Scientist: The target is a DUF4468 domain-containing protein, or possibly one domain of it, with this sequence: MKKLLLFLTLSTIFVNAQSFKLSPDGIINEKDTAKNYIVLDFADKSQAELFKATRMYLQKQFNSPDNVISIVDNDQIVVNAVAKYAVSNLDYTYQDIYTFKDGKIKYQPTIKYLQTNSNYSSSKLPYRGFDGIYNDNGQLNRENLKEPLEKYLNSKLTQIKTGIQKELTDNNF

The starting design is this minibinder: DLEEELEELEEAIDHAIDIIALDLDSIKRILSRGGRRTPEQQQALEQRIAEARGVTADLIRLIQAYQQVAAQLNQ

Here is the predicted structure of the unmutated complex.
């Protein structure tokens, strides 16, 4: 019984998963490569409810939320932050944008750069450039970082969706 | 106690190796470009060399510490 239920759960996750992938110009939607965002659906939730739940979720993810979270009315939340050791022991410096409408959250991640975490002259790795993940010609330079970065982005997407849903249902105080 | 020290040393060694590998790959890319380097490329090259040099010294020290702890476990 438990093993059968586990298989059904895993199958459902794979079928319904939304995902990001890397392109030479940035992070894109795997199912619609013209888009650099994913729309999360939350049936029967107002824009204000989604904004509040998302703000509460994000405030719990950071030690000093006021330093990384910027709010634009109830319409948008912008996060500019660093995730330590997030990708192959590299720090991940990023901007995430959340845009709210009734029943929907538009989630748009942007990588600024990766960076080594050392006590010496710390090295930044840009997304695109002569020494970037992609070179100036749009070719993948660092094949060994593509899969870990995509895995990190998609794990984070799942955590965000789950975390916002928890705030909406649990009425956390 | 000694097993926990080995695990911590293994993690630190893994981190140092990852940093060095990234820096060496960057150095190789910068050095194999044609033409003269821009000031930005030269600064990046110097930064990666400095980091690789420092972290390599740390890695050598970590390996020596690992060998000592491993020897103590075999006593």
């Amino acid at each position: 019984m438990k093993k059968l239920l586990l298989f059904l759960t895993l199958s459902t996750i794979f079928v319904n998963a939304q995902s990001f992938k890397l392109s030479p110009d940035g992070i894109i939607n795997e199912k619609d490569t013209a888009k650099n965002y994913i729309v999360l659906d939350f049936a029967d939730k107002s824009q204000a409810e989604l904004f509040k739940a998302t703000r509460m979720y994000l405030q719990k993810q950071f030690n000093s939320p006021d330093n990384v979270i910027s709010i634009v009315d109830n319409d948008q939340i912008v996060v500019n932050a660093v995730a330590k050791y997030a990708v192959s022991n590299l720090d991940y410096t990023y901007q995430d944008i959340y845009t709210f409408k009734d029943g929907k959250i538009k989630y748009q991640p942007t990588i600024k750069y990766l960076q080594t975490n050392s006590n010496y002259s710390s090295s930044k790795l840009p997304y695109r450039g002569f020494d970037g993940i992609y070179n100036d010609n749009g070719q993948l330079n660092r094949e060994n970082l593509k899969e870990p970065l995509e895995k990190y982005l998609n794990s984070k997407l799942t955590q965000i969706k789950t975390g916002i849903q928890k705030e909406l249902t649990d009425n956390n105080f | 106690d000694l097993e926990e020290e080995l695990e911590e040393l293994e993690e630190a060694i893994d981190h140092a190796i990852d940093i060095i590998a990234l820096d060496l790959d960057s150095i190789k890319r910068i050095l194999s470009r044609g033409g003269r380097r821009t000031p930005e490329q030269q600064q990046a090259l110097e930064q990666r060399i400095a980091e690789a040099r420092g972290v390599t010294a740390d890695l050598i020290r970590l390996i020596q510490a690992y060998q000592q702890v491993a020897a103590q476990l075999n006593q």

Colleague: Every structure and binding outcome here is predicted by computation rather than measured.

Scientist: What is your verdict on L22Y in the binder: a help, a hindrance, or neither?

Colleague: A help, as predicted. L22, in the binder's first helix, rests against the target's L90 and T116. Tyrosine keeps both contacts, reaches target L145, and hydrogen-bonds to the backbone of target S88. The site seems to suit a larger ring with a polar tip, though contacts also shift in the second helix. This mutant becomes the reference.

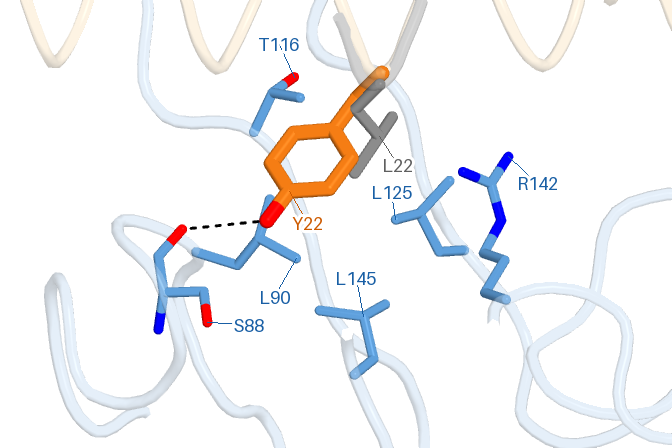
L22Y beside target S88, L90, T116 and L145, with the old side chain gray, the new one orange and target residues blue. In every panel, a dashed line is a polar contact in that particular model; the discussion ignores those that don't recur across predictions.

Scientist: Say what E51D does to the interaction with the target.

Colleague: It loosens the predicted interaction drastically. E51, in the second helix, hydrogen-bonds to the target's T116, S118 and S123. With aspartate, the binder cannot be placed with any confidence. The charge is the same but the side chain is one carbon shorter, so reaching those loop hydroxyls probably takes glutamate's length. E51 stays.

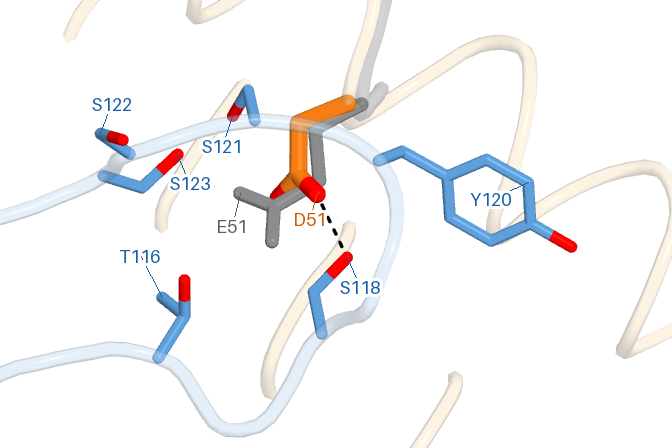
E51D with target T116, S118, Y120 and S123.

Scientist: Does R48Y weaken or strengthen the binder's grip?

Colleague: Neither; the modelled grip is essentially unchanged. R48, in the second helix, lies against target S123, hydrogen-bonds to the K124 backbone and forms a salt bridge with D131. Tyrosine loses the backbone bond, but still covers S123 and offers D131 a hydrogen bond. That suggests a positive charge is dispensable here. The reference keeps arginine.

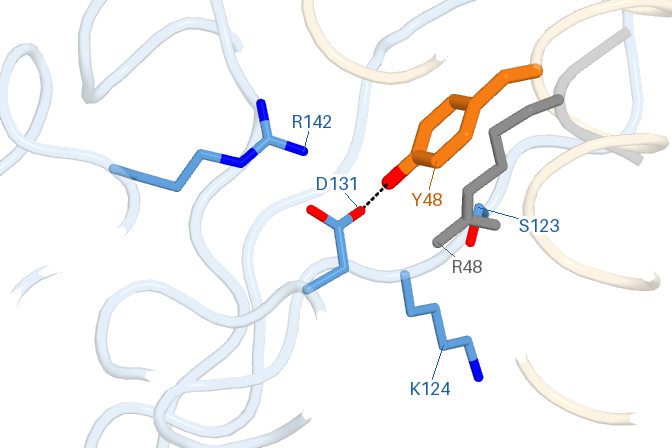
R48Y with target S123, K124 and D131.

Scientist: Does D23Q give the target a stronger partner than the reference?

Colleague: No, a much weaker one is predicted. Either side chain, on the first helix, hydrogen-bonds to target S123, so that contact doesn't explain it. Nearby, however, the binder's Q47 loses its bond to that serine, Y22 comes off target T116, and E51 no longer presses on target S118. The longer, neutral glutamine may unsettle a closely fitted polar network. D23 remains.

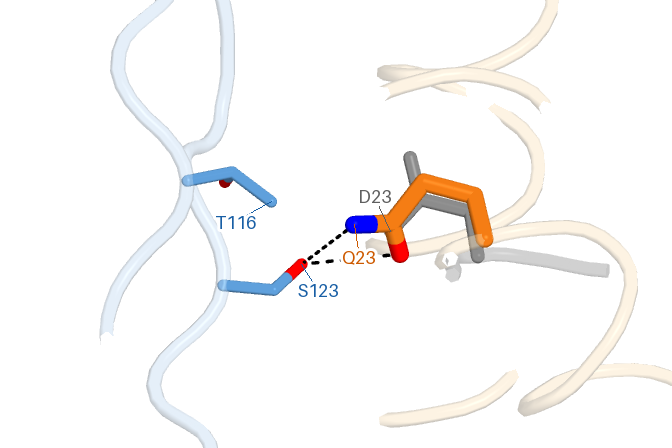
D23Q with target T116 and S123.

Scientist: What does S26T do to the strength of the complex?

Colleague: It weakens the modelled complex. S26, in the first helix, hydrogen-bonds to both D131 and R142 of the target, and threonine keeps only the bond to R142. The binder's Y22 also loses touch with target S88 and L145. The extra methyl group probably crowds a spot where a small hydroxyl serves both partners. Serine is retained.

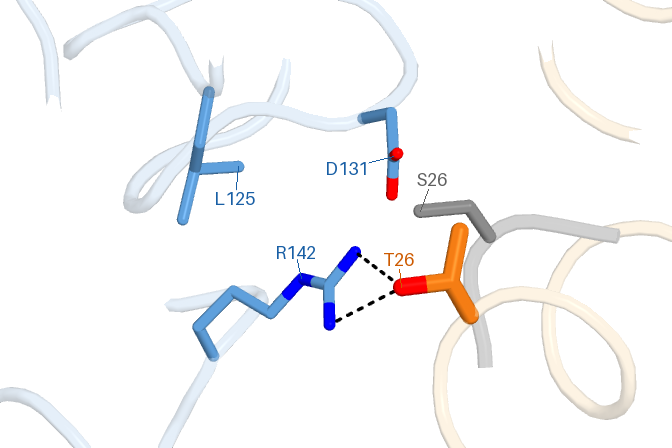
S26T with target L125, D131 and R142.

Scientist: What would you expect R48S to do to binding, if anything?

Colleague: Probably weaken it. Serine hydrogen-bonds to target S123, but gives up arginine's packing there and its links to target K124 and D131. The binder's Q47 loses backbone bonds to the same loop. Since tyrosine is tolerated, I infer that this position needs enough length to cover S123 and reach D131. The reference is unchanged.

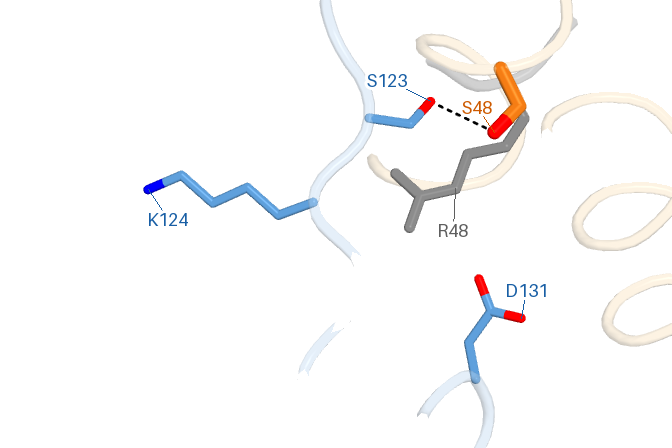
R48S with target S123, K124 and D131.

Scientist: Is E40I a help, a hindrance, or neither?

Colleague: A predicted hindrance. E40, in the second helix, leans on the target's F130, whereas isoleucine makes no lasting contact with the target. A hydrophobic residue might look a natural partner for that ring, but glutamate's longer, flexible chain may simply reach it better. E40 stays.

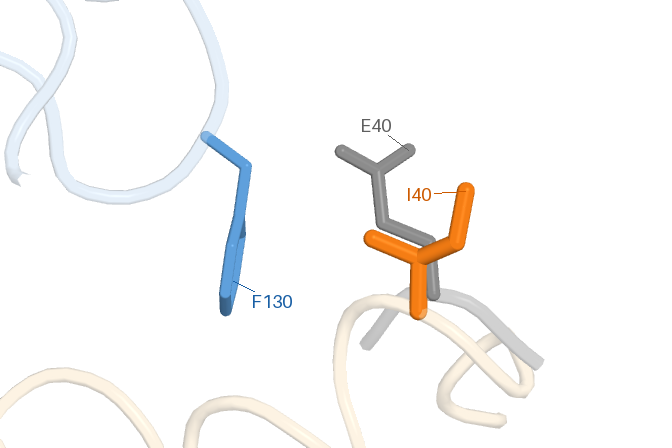
E40I with target F130.

Scientist: Say what R29P does to the interaction.

Colleague: It loosens it severely in the prediction, leaving no reliable bound arrangement. R29 forms a salt bridge with target D131 and lies against N141, despite the nearby positive charge of target R142. Proline cannot replace those contacts, and without a backbone amide hydrogen it probably distorts the first helix too. The two effects can't be separated here. Arginine is kept.

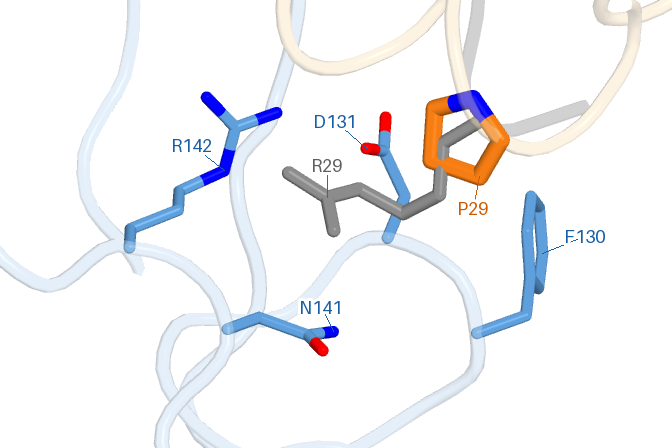
R29P, laid onto the reference's pose, with target F130, D131, N141 and R142.

Scientist: Does H15R weaken or strengthen the grip?

Colleague: It strengthens the predicted grip. H15, in the first helix, touches the target's Y85, N89 and N117 and hydrogen-bonds to the N117 backbone. Arginine keeps only the packing against Y85 and N89, and the binder's I19 loses contact with target S118, so the contacts don't account for the gain. The reference now carries L22Y+H15R.

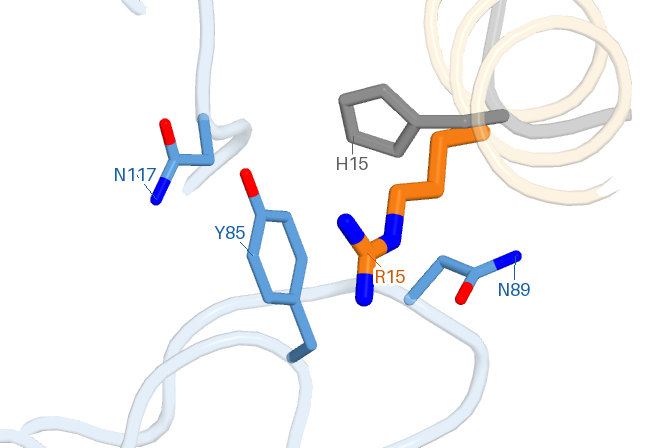
H15R with target Y85, N89 and N117.

Scientist: On this new background, does R48Y give the target a stronger partner?

Colleague: No, an equivalent one by prediction. Tyrosine again covers target S123 and replaces the D131 salt bridge with a hydrogen bond, while the K124 backbone bond disappears. The binder's Y22 trades target S88 and L145 for L125 and R142. The interface seems able to absorb this rearrangement, but with nothing gained, R48 stays.

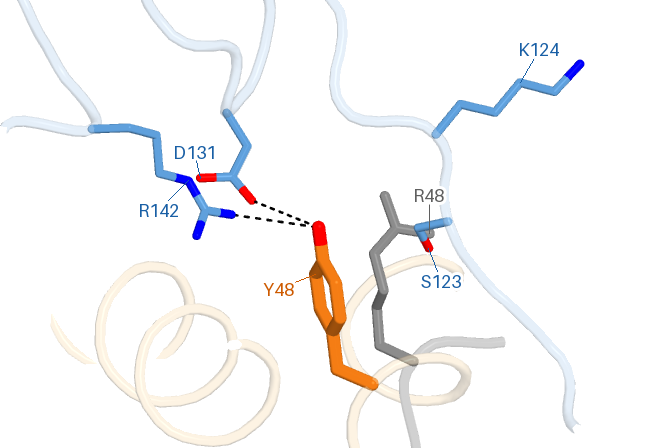
R48Y with target S123, K124, D131 and R142.

Scientist: What does Q47N do to the strength of the complex?

Colleague: It weakens the computed complex. From the second helix, Q47 hydrogen-bonds to the backbone of target S121 and S122, and to S123. Asparagine merely rests against S121, and the salt bridge from binder R29 to target D131 also goes. The amide is the same, so the shorter chain probably leaves it poorly placed for the loop backbone. Glutamine remains.

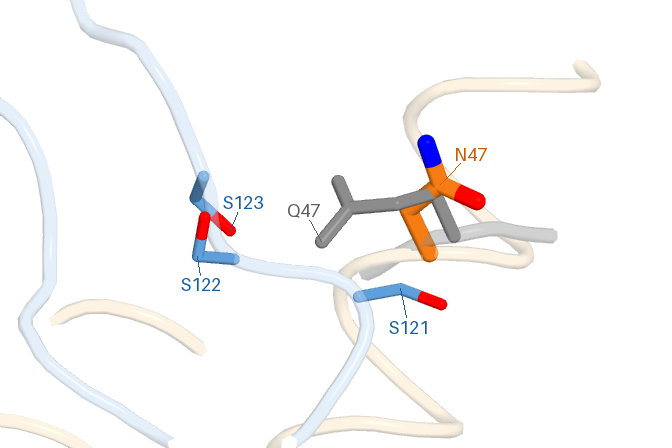
Q47N with target S121, S122 and S123.

Scientist: What would you expect from R15A?

Colleague: Probably weaker binding. Arginine lies against the target's Y85 and N89, while alanine only grazes N89, and the binder's D18 stops packing on that asparagine too. A lone methyl group apparently offers this patch too little, with neither reach nor a polar group. The reference keeps R15.

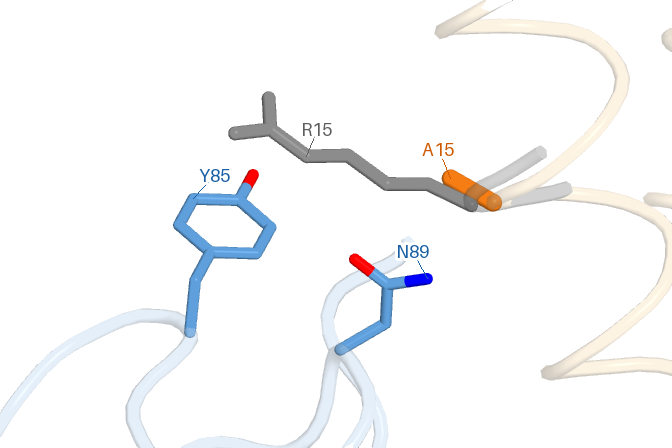
R15A with target Y85 and N89.

Scientist: What is your verdict on S26M?

Colleague: A major hindrance in the prediction. Methionine touches target D131 but loses serine's hydrogen bonds to both D131 and R142. The binder's R29 also loses its hold on target D131 and N141. Together with threonine, this suggests that the charged pocket wants a small polar residue, and that nonpolar bulk displaces the neighbours. S26 stays.

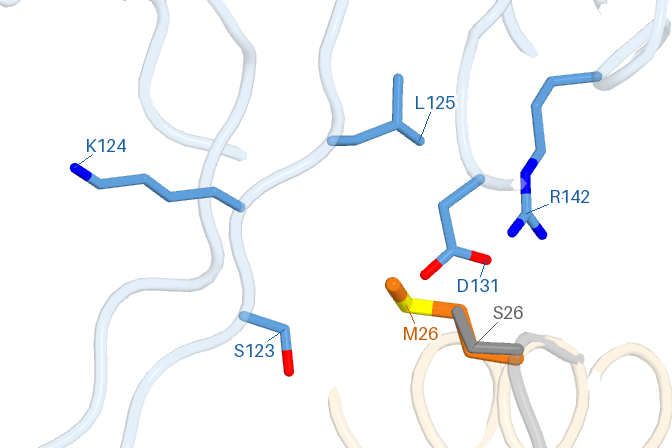
S26M with target L125, D131 and R142.

Scientist: Say what R15N does to the interaction.

Colleague: Nothing notable; the modelled interaction holds. Asparagine gives up the packing against target Y85 and N89 but hydrogen-bonds to the N117 backbone, and the binder's I19 regains target S118. A different set of contacts seems to compensate, so neither length nor charge looks essential. The reference stays as it is.

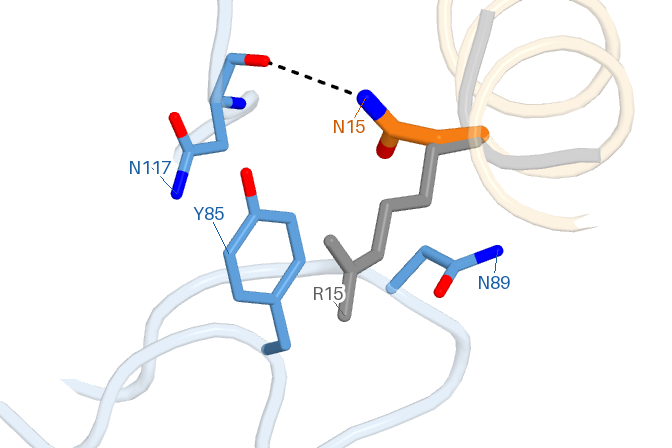
R15N with target Y85, N89 and N117.

Scientist: Does V55F weaken or strengthen the grip?

Colleague: It weakens the predicted grip sharply, and no dependable binding position emerges. V55, in the second helix, sits against the target's Y120. Pairing two aromatic rings may sound attractive, but phenylalanine is probably too large to let that loop settle against the helix. Valine is retained.

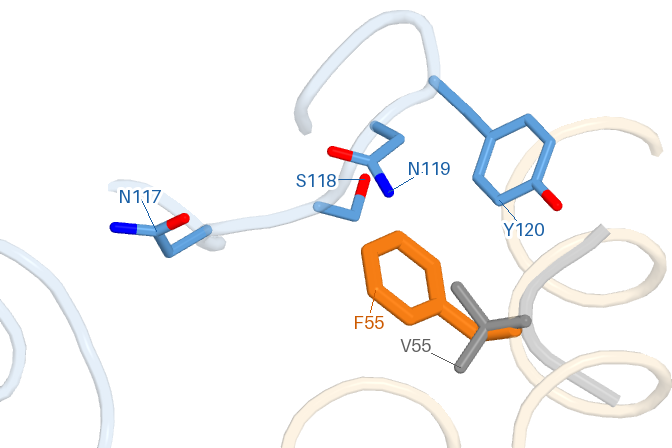
V55F, laid onto the reference's pose, with target N117, S118, N119 and Y120.

Scientist: Does R15I give the target a stronger partner than the reference?

Colleague: No, a far weaker one is predicted. Arginine's contacts with target Y85 and N89 give way to a complex too uncertain to interpret. Alanine costs less, so lost contact alone is an unlikely explanation. Isoleucine's branched, nonpolar bulk may fit badly at a site where arginine and asparagine both do well. R15 remains.

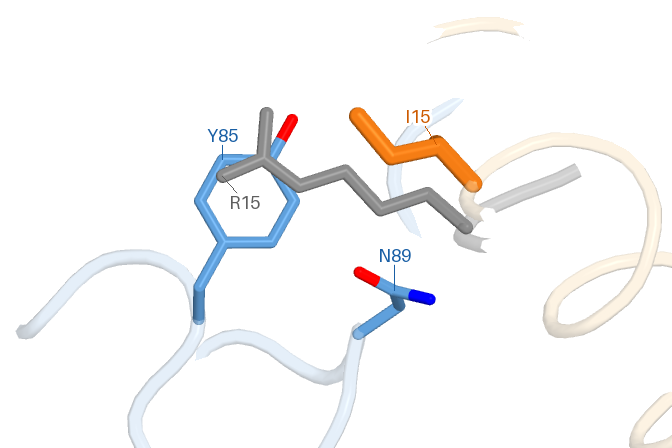
R15I with target Y85 and N89.

Scientist: What does A44I do to the strength of the complex?

Colleague: It strengthens the modelled complex. A44, in the second helix, has no consistent contact with the target, and isoleucine only brushes target D131. One helical turn along, the binder's R48 gains a hydrogen bond to target S123. Isoleucine may help position that arginine, though these small changes explain little. The reference becomes L22Y+H15R+A44I.

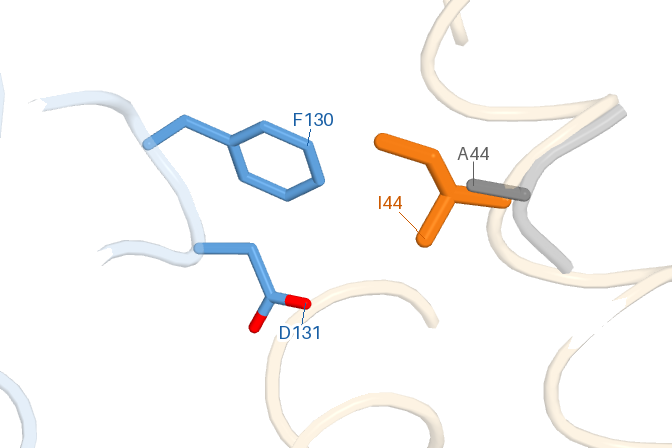
A44I with target F130 and D131.

Scientist: With I44 in place, what would you expect Q47N to do?

Colleague: Probably weaken binding again. This time asparagine keeps a hydrogen bond to target S123, but it still misses the backbone of S121 and S122. The binder's D23 also loses target S123, and Y22 leaves target S88 and L145. The missing backbone bonds are common to both backgrounds, which again points to glutamine's reach. Q47 stays.

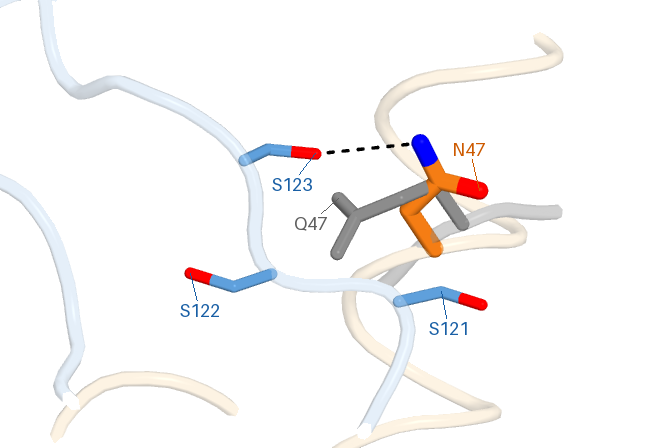
Q47N with target S121, S122 and S123.

Scientist: Which design comes out best overall?

Colleague: L22Y+H15R+A44I, which is predicted to bind far better than the start, with a confidently modelled interface. Its sequence is: DLEEELEELEEAIDRAIDIIAYDLDSIKRILSRGGRRTPEQQQILEQRIAEARGVTADLIRLIQAYQQVAAQLNQ

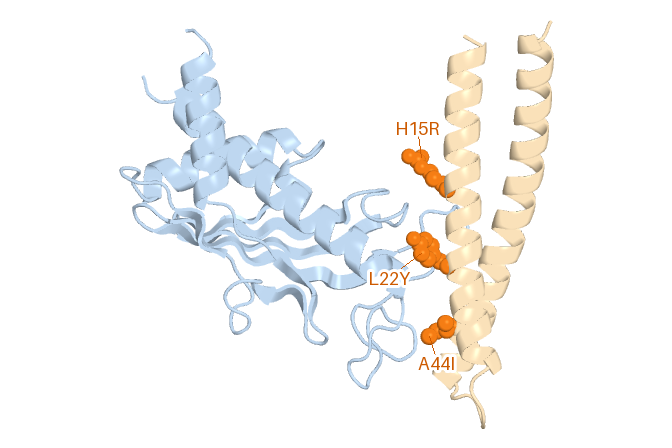
The final complex, with the target pale blue, the binder pale orange and the side chains at substitutions L22Y, H15R and A44I as orange spheres.

Scientist: So what does this target want from a binder?

Colleague: The predictions favor two helices that meet a mostly loop-built surface with polar side chains of the right length. The target's stretch from T116 to S123 is held by the binder's E51, Q47 and D23. Shortening either of the first two, or replacing the last with glutamine, is costly. Target Y120 is best met by a compact residue such as binder V55, with G54 and D58 supplying hydrogen bonds.

Around target D131 and R142, the predictions favor a small serine at binder position 26, flanked by R29 and by D25, which pairs with R142. Position 48 does well with a long side chain able to bond to D131, either arginine or tyrosine. Binder E40 is preferred to isoleucine near target F130.

Added bulk is favored at binder position 22, where tyrosine spans target L90, T116 and L145, and at 44, for less clear reasons. Position 15, near target Y85 and N89, does best with arginine or asparagine. The predictions argue against alanine or isoleucine at 15, threonine or methionine at 26, proline at 29, serine at 48 and phenylalanine at 55.